The target was a SnoaL-like domain-containing protein, possibly a single domain of it: MDDADDFLAWVRSALYRAEMALHDGDAAPRRALWSRNEPVSILGAWRNAYGQQEIDEAFAVLERAFSNCTSYSFELQAYDVVGAMAYTAGLEHISTSVDGQPRSYTLRATQVYRRENGEWKVAHRHADTVAE

The starting binder was a nanobody (VHH): EVQLVESGGGLVQPGGSLTLSCAASGFTFITYIMAWYRQAPGKKRELVAGVFGSGITFYMDSVKGRFTISRDNAKNSVYLQMNSLRAEDTAVYYCAAGDTAKLFGPFEYWGQGTLVTVSS

Backbone model:
């Protein structure tokens, strides 16, 4: 069994569904996929968050801000799986509503993952807007 | 010219209350998320609370139940009611504004800050 195949299947299923849910105002699946083992961090286009408390606060804001997601896709550009660590890098293409106003945008996002008790978890995210 | 002017800081005893105000001008207030950040000496600036134009609010966990953010869109003002103050709330508090349409950028506008000191 190829660990990279298992990882990509998880990215394309559980992680994808969690991202769709988040952009539709439900952060619970995304929170569940985030590691509870410090250190964890986000360097985000909107906010930097260090540690579980700040990440939980960031998700609380996002789930209240996002509604009516009409599309989410992740264009995978690079990845690797090495032992219990993995990363993805690529473009997130999002159409949703922010504070009730429809918005479409693209983020360049890199995420780092750890395998914890047989499950993949997100440990770090870096995402920024892409210059058009 | 955009301006965010904070007021209401001061010295207060632990357990006390204080109301911060921020008067905003120079942008379309209703389309901006308004927030309070704070920075204690030697620490990084951190989000305290925010409010969307629609009135939806959010708070850092350590202030939930003690602080209340509100906005008055007719007066272009945002407020932070701080109750049950603790020494750890001592900081310079900053009003900040970010365009809700660009949720994914840093807050664009910042005030000069108002000092809150909580000491016995």
């Amino acid at each position: 069994m190829d660990d990279a195949d298992d990882f990509l299947a998880w990215v394309r299923s559980a992680l994808y569904r969690a991202e769709m849910a988040l952009h539709d105002g439900d952060a619970a699946p995304r929170r569940a996929l985030w590691s509870r083992n410090e250190p964890v961090s986000i360097l985000g286009a909107w906010r930097n968050a260090y540690g579980q408390q700040e990440i939980d606060e960031a998700f609380a804001v996002l789930e209240r801000a996002f509604s009516n997601c009409t599309s989410y896709s992740f264009e995978l550009q690079a990845y690797d799986v090495v032992g219990a660590m993995a990363y993805t890098a690529g473009l997130e293409h999002i159409s949703t509503s922010v504070d009730g106003q429809p918005r479409s945008y693209t983020l360049r996002a890199t995420q780092v993952y750890r395998r914890e008790n047989g499950e993949w978890k997100v440990a770090h995210r870096h995402a920024d807007t892409v210059a058009e | 010219e955009v301006q965010l002017v904070e007021s209401g800081g001061g010295l207060v005893q632990p357990g006390g209350s204080l109301t911060l105000s921020c008067a905003a001008s120079g942008f379309t207030f209703i389309t901006y998320i308004m927030a309070w950040y704070r920075q204690a000496p030697g620490k990084k600036r951190e989000l305290v609370a925010g409010v969307f134009g629609s009135g939806i609010t959010f708070y850092m966990d350590s202030v939930k139940g003690r602080f209340t953010i509100s906005r008055d869109n007719a007066k272009n003002s945002v407020y932070l009611q701080m109750n049950s103050l603790r020494a750890e709330d001592t900081a310079v508090y900053y009003c900040a504004a970010g365009d809700t349409a660009k949720l994914f950028g840093p807050f664009e506008y910042w005030g000069q800050g108002t000092l809150v000191t909580v000491s016995s």

The site comprised a target loop bearing Ala45 and Trp46, a helical stretch from Gln53 to Ala65 followed by Phe66, and strand and loop residues including Val98, Asp99, Arg103, Tyr105, Leu107 and Thr129. The binder's CDR2 lay against the helix and target Asp99, while CDR3 reached the aromatic and aliphatic side chains around target Phe66. Numbering is sequential along each chain. All structures and rankings came from computed predictions of the interface, not from measurements.

The first design, p.Tyr32His, ranked about level with the start, which remained the incumbent, or best design so far. Neither ring made a lasting contact with the target from this CDR1 position.

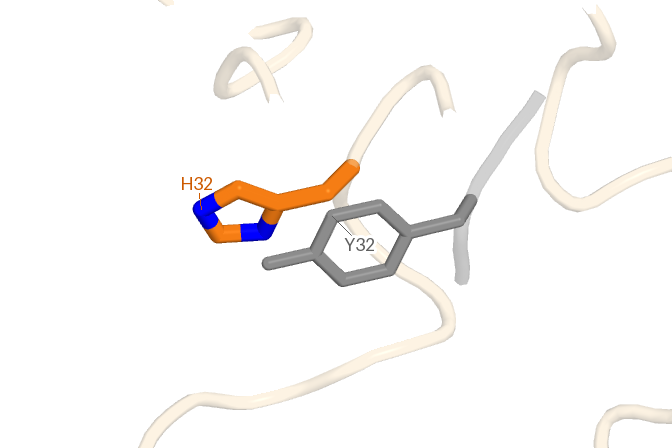
The p.Tyr32His site, with the old side chain gray and the new one orange; target residues, blue in other close-ups, are too distant to appear. The close-ups each come from a single predicted structure, whose polar contacts are dashed; a bond that most other predictions lack is treated as absent in the text.

Combining p.Tyr32His with p.Lys102Arg strengthened predicted binding, and both were carried forward. In CDR3, Lys102 had lacked a steady partner, whereas arginine rested against target Thr129. Binder Tyr37 also gained a hydrogen bond to the backbone of target Trp46, and binder Asp61 one to target Gln53. Because histidine alone had made no difference, arginine was the likelier cause, perhaps through the broad packing surface of its guanidinium group.

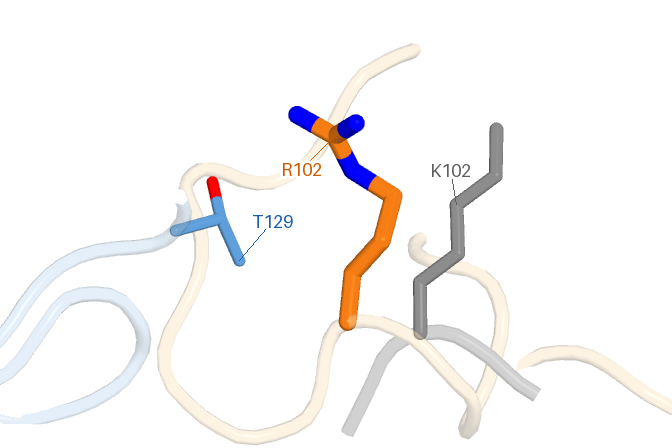
The p.Lys102Arg substitution beside target Thr129.

With p.Gly105Ser, the design ranked higher and became the incumbent. This CDR3 glycine had only grazed target Ala45, Trp46 and Thr129; serine formed a hydrogen bond to Thr129. Nearby, binder Phe104 gained contact with target Phe66, while binder Leu103 left target Val98. A short hydroxyl side chain apparently supplied a polar partner without demanding much room.

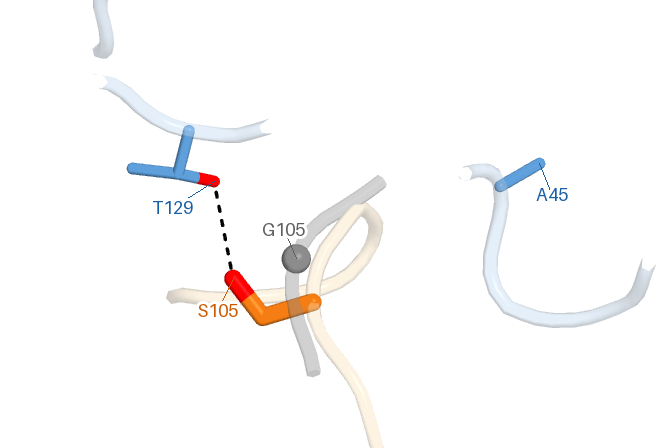
The p.Gly105Ser substitution with target Ala45 and Thr129.

The CDR3 pair p.Gly98Leu and p.Leu103Ile left predicted binding essentially unchanged and was not kept. Leucine at 98 reached target Trp46, where glycine had made no steady contact. Isoleucine at 103 retained the packing and backbone hydrogen bond with Trp46 but exchanged target Phe66 for target Val98. A gain may have offset a loss, or both changes may have been neutral.

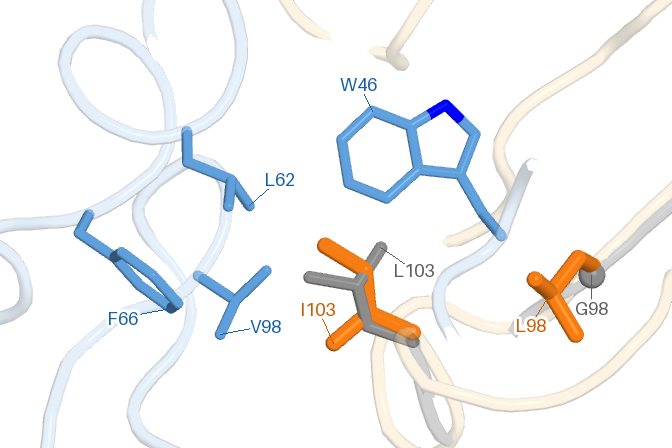
The p.Gly98Leu and p.Leu103Ile substitutions among target Trp46, Leu62, Phe66 and Val98.

Predicted binding was weaker with p.Ser105Gln. Glutamine lay against target Thr129 and hydrogen-bonded to its backbone, replacing serine's bond, while binder Phe107 lost contact with target Trp46. The longer side chain may have shifted the neighboring part of CDR3.

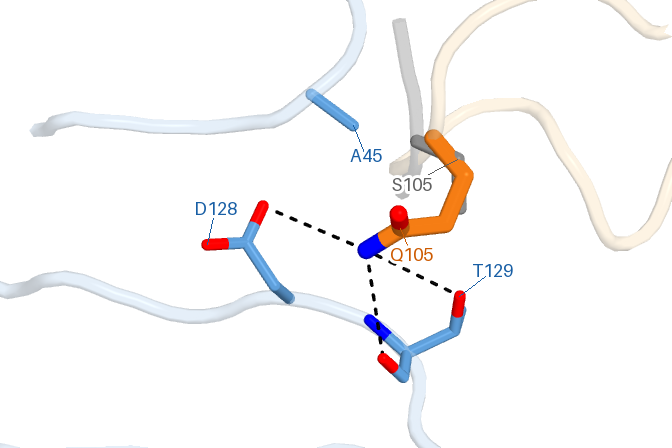
The p.Ser105Gln substitution near target Ala45, Asp128 and Thr129.

A design carrying p.Phe52Leu and p.Leu103Ile ranked lower than the incumbent. In CDR2, Phe52 had spanned target Val61, Ala65 and Asp99; the smaller leucine reached only Asp99. Binder Ile103 still touched target Trp46 but lacked leucine's backbone bond to it and its contact with target Phe66. Binder Thr100 also parted from target Val98. Packing thinned in both loops, so neither substitution could be blamed alone.

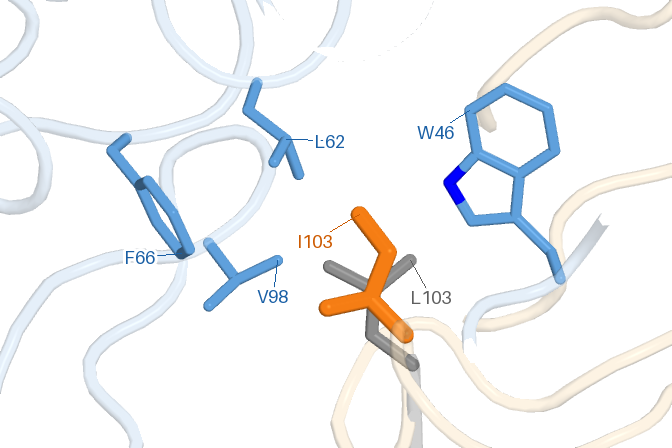
The p.Leu103Ile substitution with target Trp46, Leu62, Phe66 and Val98.

The substitution p.Ile56Pro made predicted binding much weaker. Isoleucine had leaned on target Arg64, whereas proline found no stable partner. Binder Phe52 lost target Val61, the backbone of binder Ser54 lost its bond to target Asp99, and binder Lys64 lost its salt bridge to target Glu57. New contacts, including a backbone bond from binder Thr57 to target Arg64, did not compensate. Such scattered changes suggested that proline's constrained backbone had reshaped CDR2.

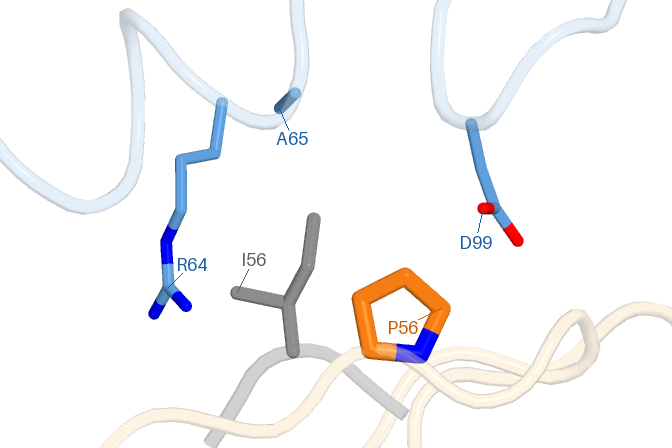
The p.Ile56Pro substitution near target Arg64, Ala65 and Asp99.

One position along, p.Thr57Pro ranked lower. Threonine had only brushed target Arg64, while proline's backbone accepted a hydrogen bond from it. Binder Leu103 and Phe104 also gained contacts with target Val98 and Leu62, respectively. These additions did not explain the decline.

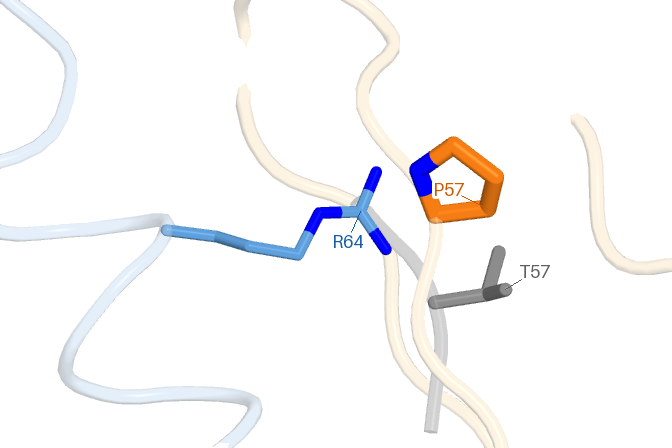
The p.Thr57Pro substitution beside target Arg64.

Together, p.Phe52His and p.Gly53Arg ranked far below the incumbent. The binder could no longer be placed reliably, so its new contacts were unknown. Previously, Phe52 had covered target Val61 and Ala65, and the Gly53 backbone had bonded to target Asp99. A more polar ring, a bulky replacement for glycine, or both could have disrupted that fit.

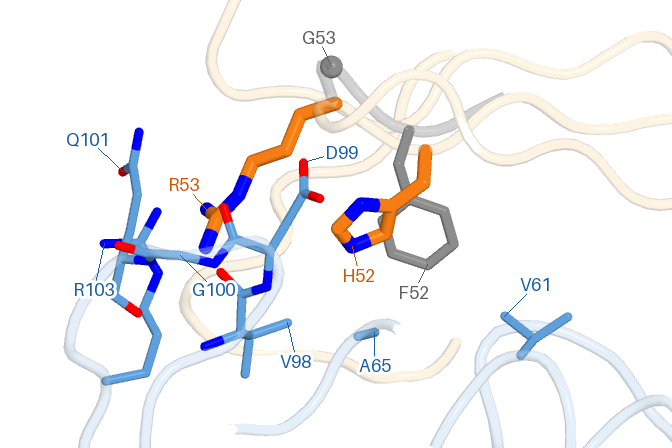
The p.Phe52His and p.Gly53Arg substitutions laid onto the incumbent's pose, near target Val61, Ala65, Asp99 and Arg103.

In CDR1, p.Thr31Arg weakened predicted binding. Threonine had made only glancing contact with target Arg103. Arginine brought a second positive charge close to it, making repulsion a plausible explanation.

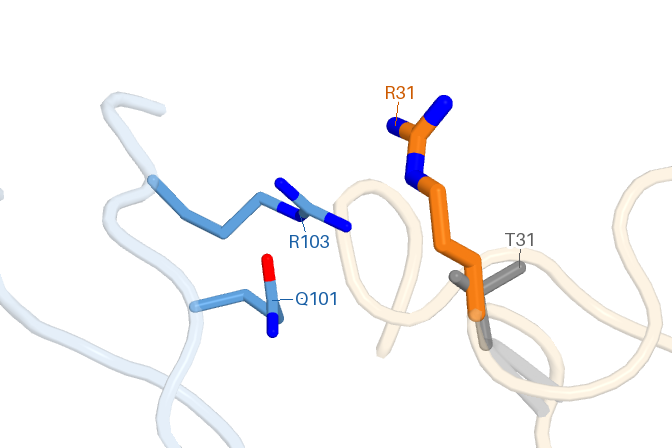
The p.Thr31Arg substitution with target Gln101 and Arg103.

Pairing p.Gly53Gln with p.Ser105Arg lowered the ranking sharply, and no dependable binding pose emerged. Both substitutions enlarged small residues that had made hydrogen bonds: binder Gly53 through its backbone to target Asp99, and binder Ser105 to target Thr129. Crowding was possible at either position, but their effects could not be separated.

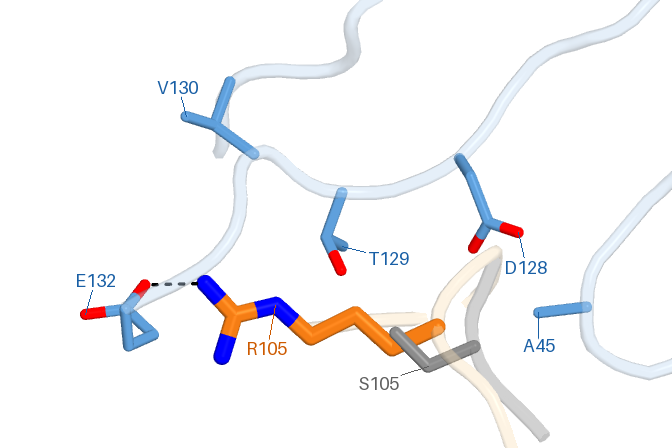
The p.Ser105Arg substitution near target Ala45, Asp128, Thr129 and Glu132.

For p.Ser54Arg with p.Phe104Asn, predicted binding was weaker. Arginine preserved the backbone bond to target Asp99 and lay against that residue, but serine's side-chain bond disappeared. Binder Phe104 had nestled among target Ala45, Phe66, Tyr105 and Leu107; asparagine kept only Leu107 and added target Ala127. Binder Leu103 regained target Val98. The lost hydrogen bond and the reduced nonpolar packing could each have contributed.

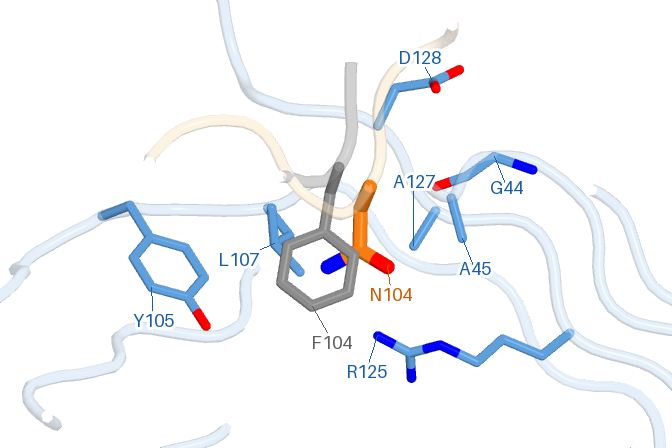
The p.Phe104Asn substitution among target Ala45, Tyr105, Leu107 and Ala127.

The p.Leu103Pro design ranked alongside the incumbent without replacing it. Leucine's packing against target Trp46 and Phe66 gave way to contacts with target Val98 and Tyr105, and proline's backbone still bonded to Trp46. Binder Phe104 additionally reached target Leu62. One set of nonpolar contacts seemed able to stand in for another.

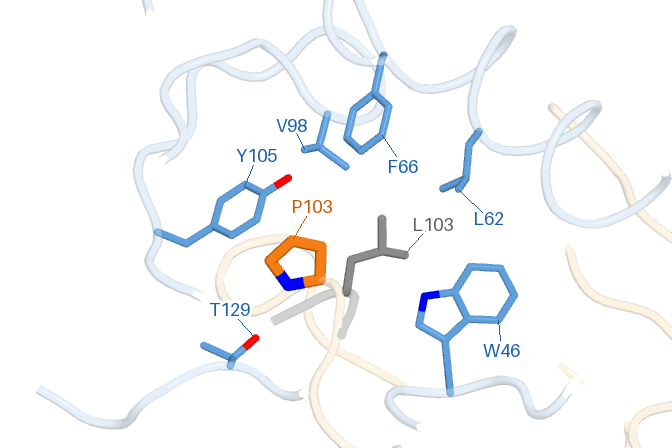
The p.Leu103Pro substitution with target Trp46, Phe66, Val98 and Tyr105.

Predicted binding became much weaker with p.Phe58Ile and p.Phe104Tyr. In CDR2, isoleucine retained phenylalanine's partners, target Trp46 and Val61. Tyrosine at 104 kept target Phe66 and Leu107 but lost target Ala45 and Tyr105. Its hydroxyl may have suited this largely nonpolar pocket poorly, although removing the ring at binder position 58 could also have mattered.

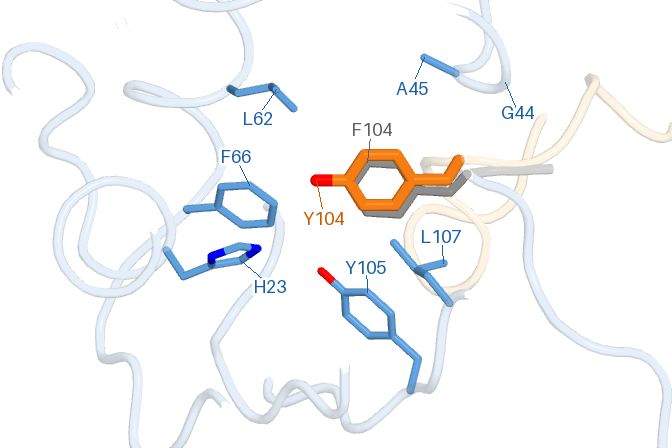
The p.Phe104Tyr substitution among target Ala45, Phe66, Tyr105 and Leu107.

On its own, p.Phe104Arg ranked far lower, and the prediction settled on no trustworthy pose. Phenylalanine had fitted between target Ala45, Phe66, Tyr105 and Leu107, where a charged side chain would probably shed water with little in return.

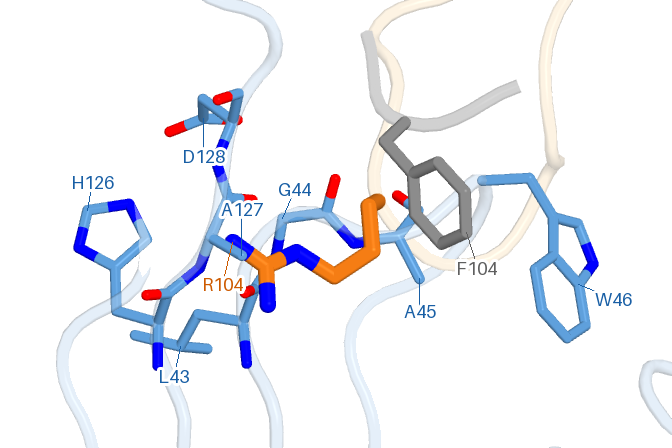
The p.Phe104Arg substitution laid onto the incumbent's pose, near target Ala45, Trp46, Ala127 and Asp128.

The reversion p.His32Tyr, combined with p.Thr57Pro, gave much weaker predicted binding. Binder position 32 still had no steady partner, and the Pro57 backbone again bonded to target Arg64. This time, binder Ile56 lost Arg64 and binder Thr100 lost target Val98. The drop exceeded that with proline alone, hinting at an indirect role for His32 in this setting.

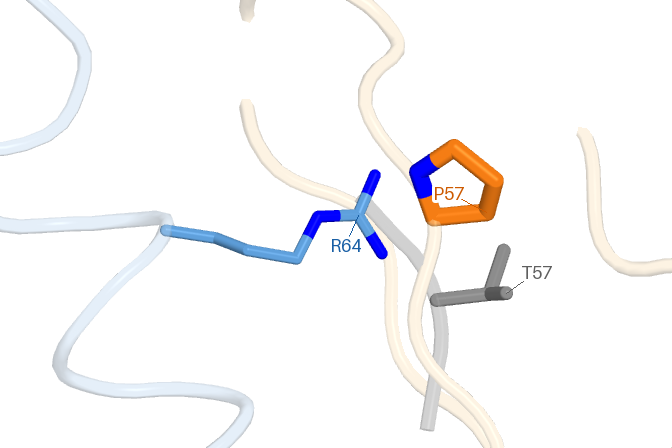
The p.Thr57Pro substitution and target Arg64.

A design with p.Thr57Ser and p.Gly98Leu ranked higher and became the incumbent. Serine, like threonine, only skimmed target Arg64. Leucine again supplied a contact with target Trp46 that glycine had lacked, and the backbone of binder Phe104 gained a hydrogen bond to target Thr129. Covering more of the tryptophan was a plausible benefit, but neither substitution was tested alone.

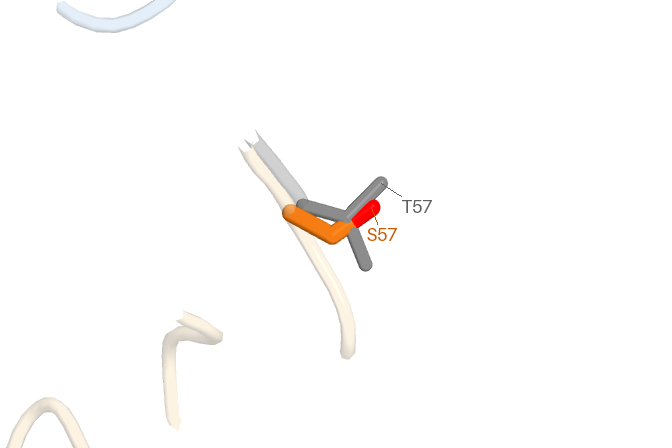
The p.Thr57Ser substitution, with no target residue near enough to be drawn.

This was the best design overall: EVQLVESGGGLVQPGGSLTLSCAASGFTFITHIMAWYRQAPGKKRELVAGVFGSGISFYMDSVKGRFTISRDNAKNSVYLQMNSLRAEDTAVYYCAALDTARLFSPFEYWGQGTLVTVSS

It carried p.Tyr32His, p.Thr57Ser, p.Gly98Leu, p.Lys102Arg and p.Gly105Ser, ranked far above the start, and had a confidently predicted interface.

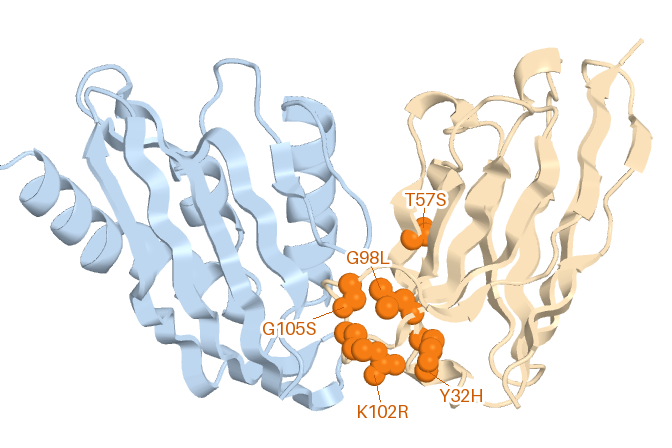
The whole final complex, with the target pale blue, the binder pale orange and side chains that differ from the start as orange spheres.

Against this target, the predictions favored a nonpolar core edged with short polar contacts. In binder CDR3, that meant phenylalanine at 104 for the pocket around target Phe66 and Leu107, with serine at 105 and probably arginine at 102 near target Thr129. Binder Phe58, Leu98, Leu103 and Phe107 gathered around target Trp46, and position 103 also tolerated proline. In CDR2, the favored arrangement set Phe52, Ile56 and Phe58 against the target helix, with small Gly53 and Ser54 bonding to target Asp99. Salt bridges from binder Lys64 to target Glu57 and from binder Asp99 to target Arg103 completed the modelled interface, though neither binder residue was varied.

The predictions disfavored proline at binder position 56 or 57, glutamine at 105, and arginine at 104 or at 31, beside target Arg103. Every design that replaced binder Phe52, Gly53, Ser54 or Phe58, or put asparagine or tyrosine at 104, also ranked lower, although these changes came only in pairs. On balance, the predictions favored keeping the aromatic anchors and keeping the hydrogen-bonding residues beside them small.